Biochemist: The target is flavodoxin from Eubacteriales.

Target sequence: MKPVVLYASRYGHTQRYAQWLGESLGCPVWNVKGLSPASLASYDTIVLGGSLYAGCMGGLSFLTRHAKAQKWVLFTCGAADPALEVIRQNIRDNVEKALPENRRDTPLFFLRGGLDYSRLSPLHRLIMWAFHQAILKKKDLTEVDRQILNTYGKTLDFTRRETLQPIVDFLQKA

Starting minibinder sequence: MDEEEKKKKTRRFMLKLARIFSPFTGGHDEFEAEIDRFEASDDVSEESMEEVEKLLDRILTKFGIAMLNAMS

Structural biologist: All the structures and binding outcomes we discuss are computed predictions, not measurements.

Biochemist: Imagine a binder that differs from the starting one only by G26->S. How would its predicted affinity compare?

Structural biologist: It comes out higher. Binder position 26 lies in a loop, and neither glycine nor serine keeps a steady contact with the target. The only addition is an approach between binder D57 and target D145, both negative, so the contacts don't explain the gain. Serine may make the loop less flexible. This mutant becomes the working design.

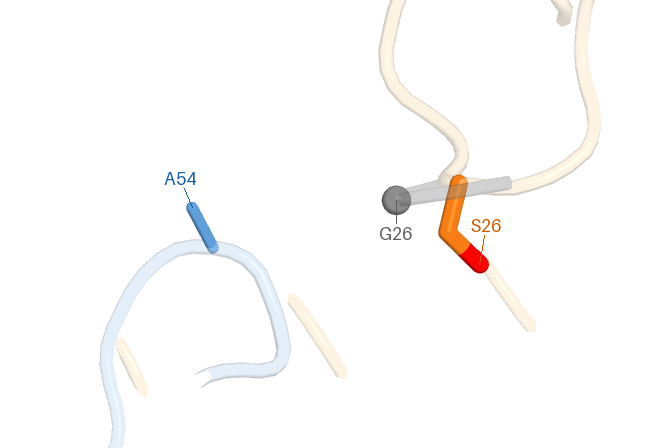
G26->S near target A54, with the old side chain in gray, the new one in orange and target residues in blue. Each close-up shows one of several predicted models, with close polar atoms joined by dashes; the description keeps to bonds found in a majority of the models.

Biochemist: Is E53->L tolerated without loss of predicted affinity?

Structural biologist: No, modelled affinity falls. Binder E53, in helix 3, only grazes target K139, and leucine finds no lasting partner. Losing a loose attraction to that lysine, or exposing a greasy side chain to water, might be the cost, though the contacts give little to go on. The working design keeps E53.

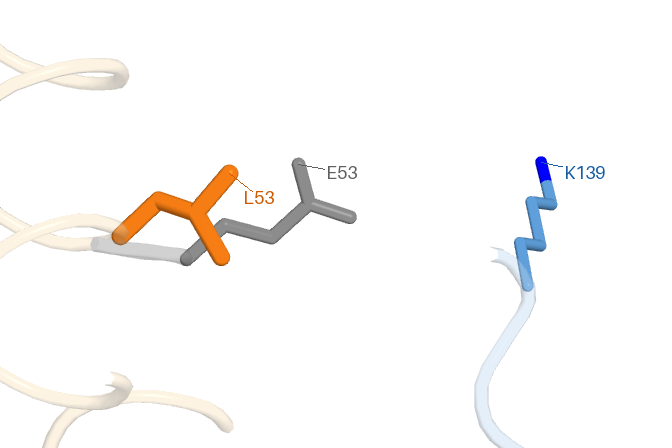
E53->L, shown with target K139.

Biochemist: Do I20->L and A66->E together compromise recognition of the target?

Structural biologist: No, predicted recognition improves greatly. Neither original residue has a stable partner. Now binder L20, in helix 1, rests against target I127, while binder E66, in helix 3, lies against target G55 and hydrogen-bonds to N90 and N94. Asparagine amides are good donors for a carboxylate.

Binder S26 also gains a hydrogen bond to target N94, and binder I65 reaches target V86, although binder L17 and T61 let go of target A134 and V144, respectively. I can't divide the credit between the substitutions, and both enter the working design.

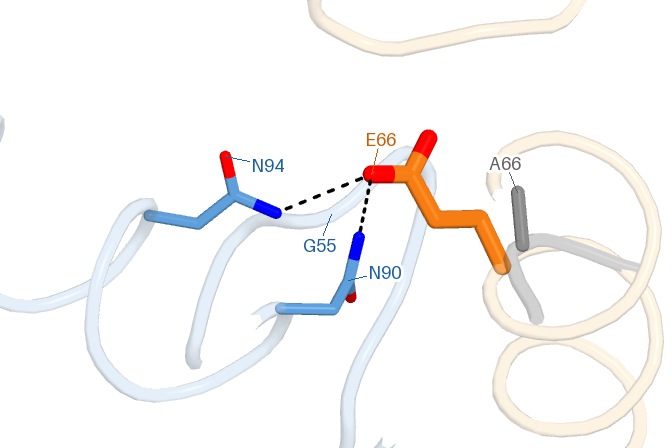
A66->E, shown with target G55, N90 and N94.

Biochemist: Is the N69->Q mutant expected to outperform the working design at binding?

Structural biologist: No, it is predicted to underperform badly. Binder N69, in helix 3, nestles against target L52, G78 and A80 and hydrogen-bonds to the backbone of A79 and A80. Glutamine still touches target L52, but gives up the rest and bonds to target N90 instead. Its extra methylene probably carries the amide past the spot where that backbone can meet it. N69 stays.

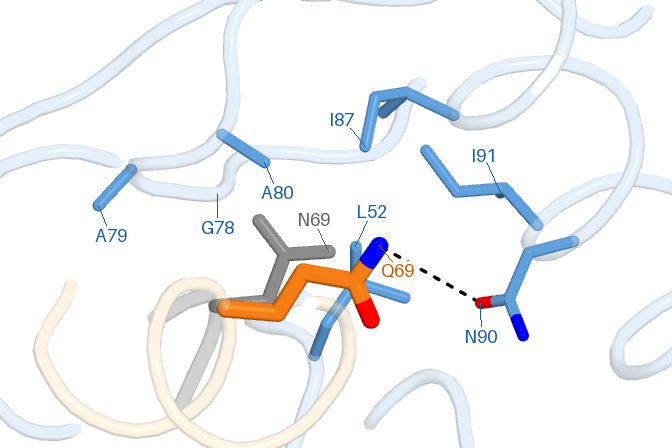
N69->Q among target L52, G78, A79, A80 and N90.

Biochemist: A quick check on E66->D: predicted gain, loss or wash?

Structural biologist: A large loss. Aspartate keeps the charge but only brushes target G55, N90 and N94, without glutamate's hydrogen bonds. The bond from binder S26 to target N94 goes too, as does the packing of binder I65 against target V86 and binder N69 against target A80. Charge alone seems insufficient when the side chain is a carbon shorter. We keep E66.

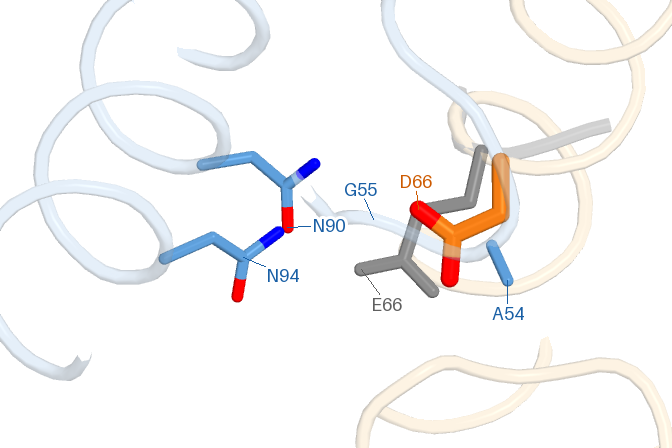
E66->D beside target A54, G55, N90 and N94.

Biochemist: Does combining L60->D with N69->R improve predicted binding?

Structural biologist: No, it makes it far worse. In helix 3, binder L60 leans on target F131, a nonpolar contact that aspartate fails to keep. Arginine at binder position 69 retains target L52 but trades the backbone hydrogen bonds for a bond to target N90, much as glutamine does. Binder L17 and F21 pick up target A134, which apparently cannot compensate. Either substitution could be responsible, and neither is kept.

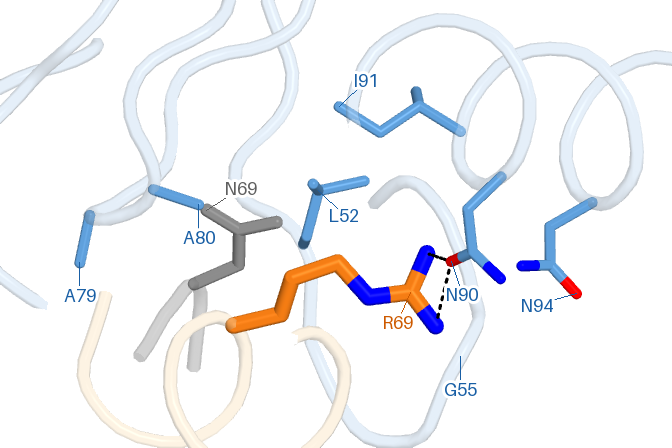
N69->R among target L52, A79, A80 and N90.

Biochemist: Suppose the working design carries F63->L and N69->V. How would its affinity compare?

Structural biologist: It is predicted to be much lower. Ordinarily binder F63, in helix 3, sits against target I127, M128 and F131, while binder N69 bonds to the target backbone. This mutant can't be placed reliably on the target, so I can't describe its contacts. Leucine lacks the broad ring and valine's side chain cannot hydrogen-bond, but those are only plausible causes. Both substitutions are dropped.

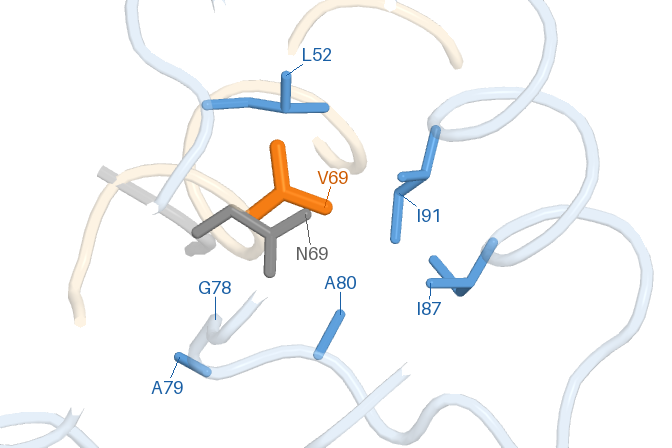
N69->V, shown with target L52, G78, A79 and A80.

Biochemist: Can the binder take F63->H without losing affinity?

Structural biologist: No, computed affinity drops. Histidine holds on to target F131 but loses I127 and M128. Binder L20 and F21 also come away from target I127, and binder K62 ends up near the similarly charged target K97. A smaller, more polar ring seems a poorer match for this hydrophobic stretch of target helix. F63 remains.

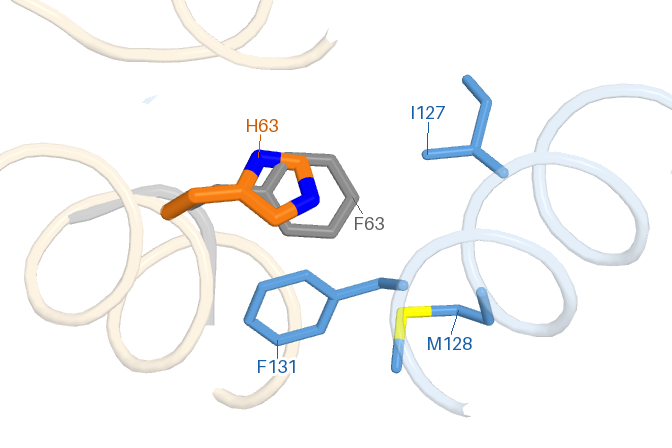
F63->H beside target I127, M128 and F131.

Biochemist: Does F24->V compromise recognition?

Structural biologist: Yes, predicted recognition suffers. Binder F24 extends from a loop to lie against target H124 and I127, whereas valine makes no consistent contact. Binder L20 loses target I127 as well, and binder M67 loses target H124. Valine is probably too short to bridge the gap, and the ring may also help seat its neighbours. The working design keeps F24.

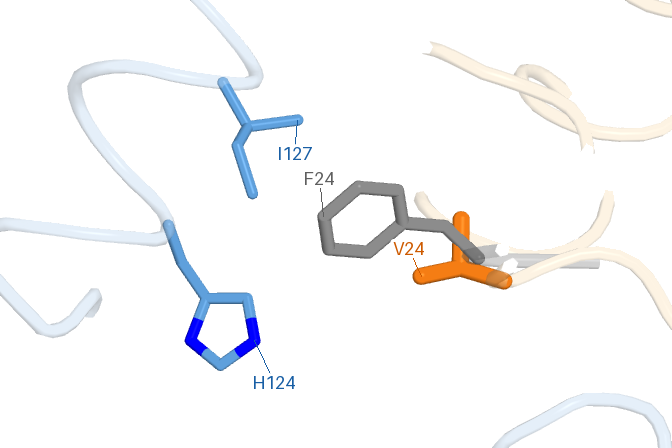
F24->V, shown with target H124 and I127.

Biochemist: Does the L60->M mutant outperform the working design?

Structural biologist: Yes, it is predicted to bind better. Methionine lies against target F131 just as leucine does, and binder F21 gains a contact with target A134. Since position 60 keeps the same partner, the reason is uncertain. A flexible, unbranched side chain may preserve the hydrophobic contact while letting nearby residues settle more closely. M60 joins the working design.

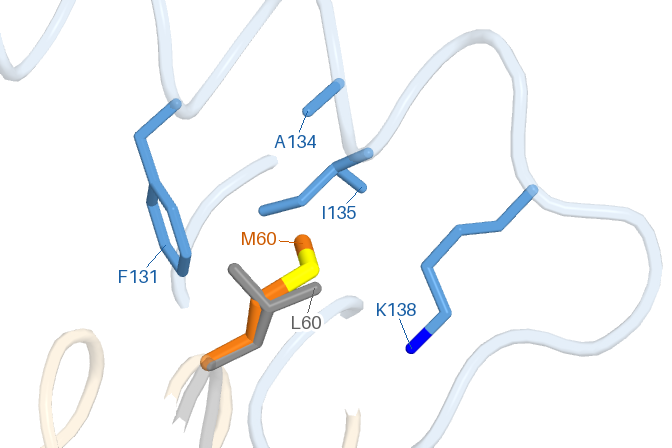
L60->M near target F131, A134, I135 and K138.

Biochemist: What is the prediction for I65->P: gain, loss or wash?

Structural biologist: A loss. Binder I65, in helix 3, fits against target V86, I87, N90 and V144, a mostly nonpolar group. Proline keeps only I87 and V144. Binder A70 gains a backbone hydrogen bond to target R10, but binder F21 loses target A134. Besides covering less surface, proline has no backbone amide hydrogen and may disturb the helix. I65 stays.

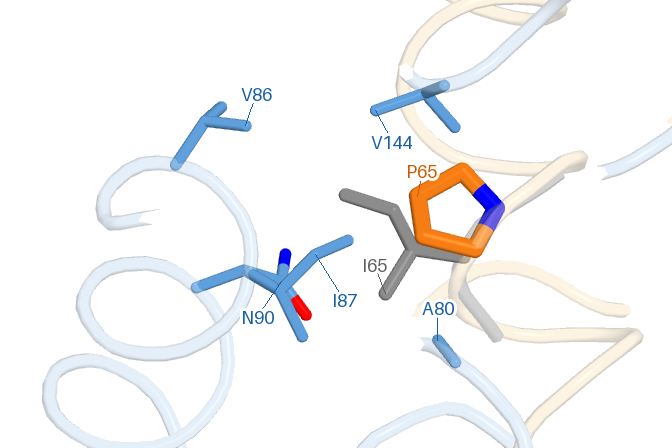
I65->P among target V86, I87, N90 and V144.

Biochemist: Do F63->L and I65->F together improve binding?

Structural biologist: No, modelled binding is much weaker. Binder L63 retains target F131 but no longer reaches I127 or M128. Binder F65 meets the same target residues as isoleucine, yet nearby hydrogen bonds disappear, from binder S26 to target N94 and from binder E66 to target N90. Both hydrophobic and polar contacts suffer, and this mutant alone can't say which substitution is to blame. Neither is carried forward.

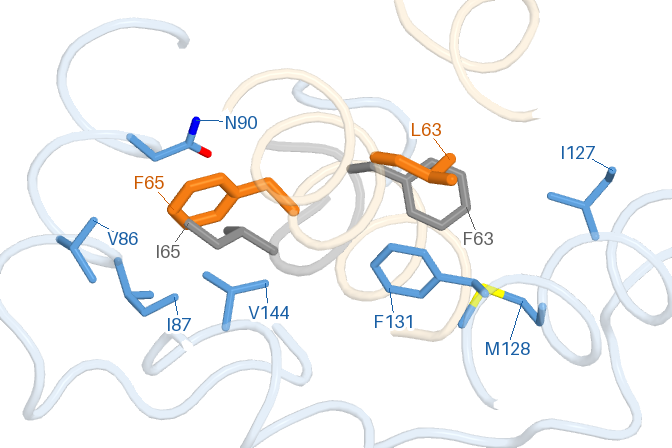
I65->F and F63->L with target V86, I87, N90, I127, M128, F131 and V144.

Biochemist: Picture the working design with F21->Y and L68->Q. Where would its affinity stand?

Structural biologist: Far lower, by prediction. Binder F21, in helix 1, covers target I127, A130, F131 and A134. Tyrosine adds a hydrogen bond to the backbone of F131 but loses the alanines. In helix 3, binder Q68 keeps leucine's contacts with target A80 and I148 and adds a hydrogen bond to Q147. Meanwhile, the backbone of binder S72 loses its bond to target H13.

Polar groups must shed water to enter greasy surroundings, and the new bonds may not repay that cost. The effects of the two substitutions can't be separated, and both are left out.

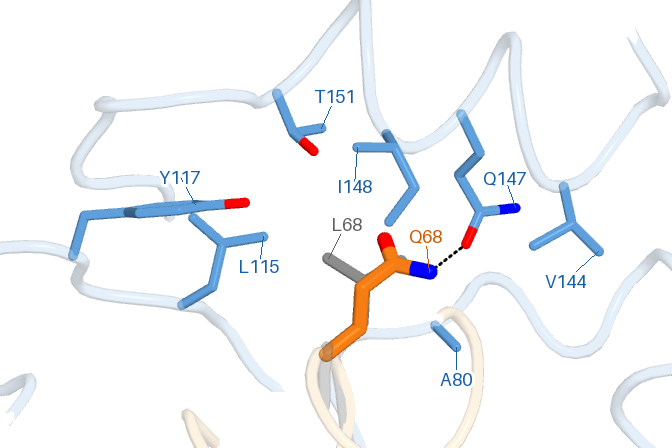
L68->Q among target A80, V144, Q147 and I148.

Biochemist: Is the pair F21->I and K62->L tolerated?

Structural biologist: No, predicted affinity declines. Isoleucine at binder position 21 merely skims target F131, giving up the ring's broad contact. Binder position 62, in helix 3, has only a glancing contact with target N90 as either lysine or leucine. Hydrogen bonds from binder S26 to target N94 and binder E66 to target N90 also go. The missing ring is a natural suspect, but neither substitution is seen alone. F21 and K62 stay.

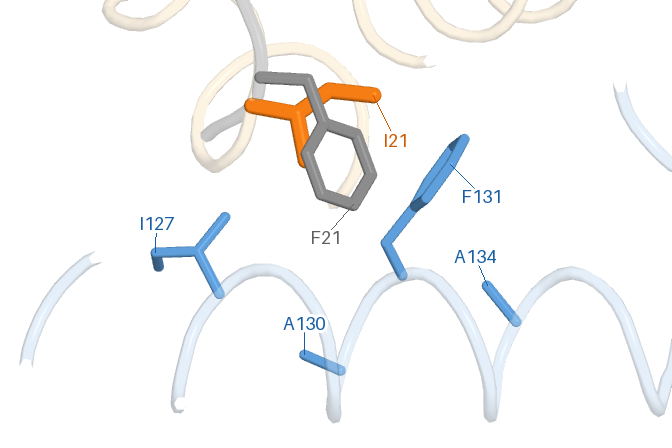
F21->I beside target I127, A130, F131 and A134.

Biochemist: Does I65->F by itself compromise recognition?

Structural biologist: Yes, severely, according to the prediction. Phenylalanine still touches target V86, I87, N90 and V144. However, binder E66 loses its hydrogen bonds to target N90 and N94, and binder S26 loses its bond to N94. I infer that the bulkier ring pushes these polar partners out of alignment. A side chain can keep all its own partners while disrupting those of its neighbours. We keep I65.

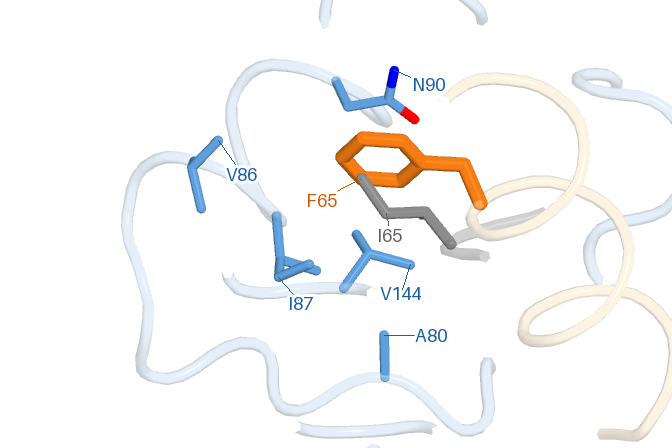
I65->F among target A80, V86, I87, N90 and V144.

Biochemist: And does F63->L alone outperform the working design?

Structural biologist: No, its computed binding falls far short. Leucine touches target F131 but not I127 or M128. Binder L20 and F21 lose target I127, and binder S26 loses its bond to target N94. Taken with the histidine mutant, this suggests that the site needs a side chain that is both broad and nonpolar. It also shows that F63->L and I65->F are each damaging without the other. F63 is retained.

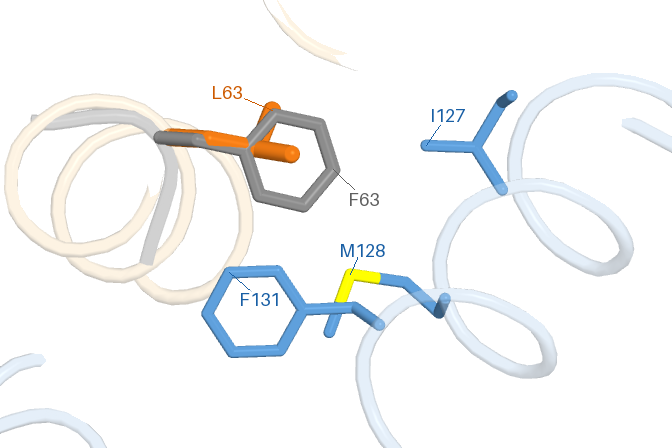
F63->L beside target I127, M128 and F131.

Biochemist: Does N69->K improve binding to the target?

Structural biologist: No, predicted binding gets far worse. Lysine hydrogen-bonds to target N90 but abandons L52, G78 and the backbone of A79 and A80. Binder M60 gains target A134 and I135, while binder L20, S26 and I65 all lose contacts. As with glutamine and arginine, a longer side chain finds N90 at the expense of the target loop, apparently a poor exchange. N69 stays.

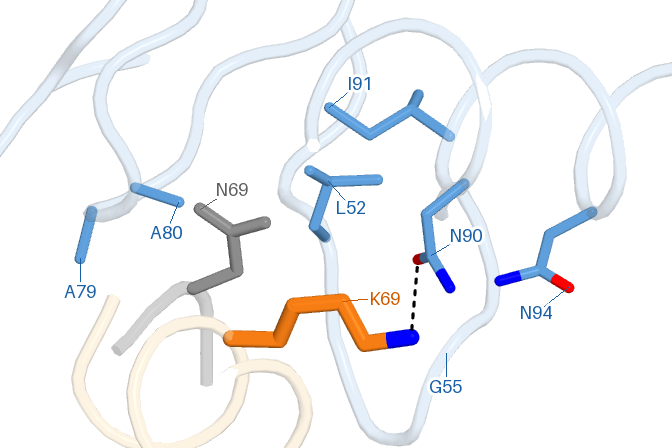
N69->K among target L52, A79, A80 and N90.

Biochemist: Which design is best overall?

Structural biologist: The one carrying I20->L, G26->S, L60->M and A66->E. It is predicted to bind far better than the starting binder, and its interface is modelled with confidence.

Final sequence: MDEEEKKKKTRRFMLKLARLFSPFTSGHDEFEAEIDRFEASDDVSEESMEEVEKLLDRIMTKFGIEMLNAMS

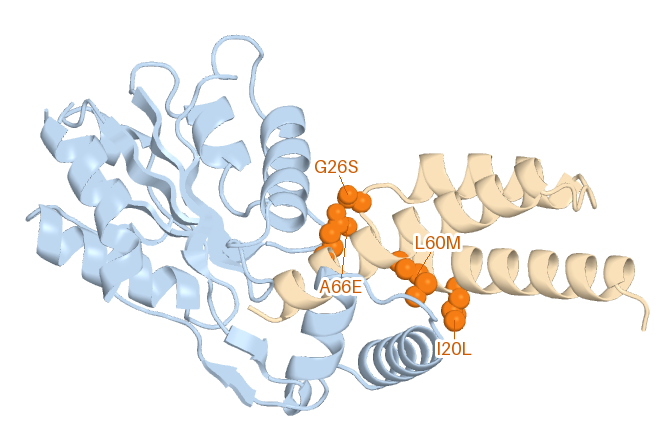
The whole final complex, with the target in pale blue, the binder in pale orange and the side chains that differ from the start as orange spheres.

Biochemist: So what does this target want from a binder?

Structural biologist: The predictions favor broad hydrophobic coverage of the target helix from H124 to A134. That means phenylalanine at binder positions 24 and 63, and probably at 21, with L20 and M67 alongside. At binder position 60, methionine does better than leucine against target F131.

They also favor polar side chains of just the right length. Binder E66 reaches target N90 and N94, with binder S26 sharing N94, while binder N69 fits the backbone of target A79 and A80. Close by, binder position 65 does best with isoleucine, which seems to fill its space without crowding those bonds. Binder L68, A70, M71 and S72 complete the interface, though their individual preferences remain open.

On the binder, the predictions argue against shrinking the aromatic residues, shortening E66, lengthening N69, putting proline or phenylalanine at 65, or replacing E53 with leucine. They also disfavor making positions 21 and 68 more polar together, even though that adds hydrogen bonds.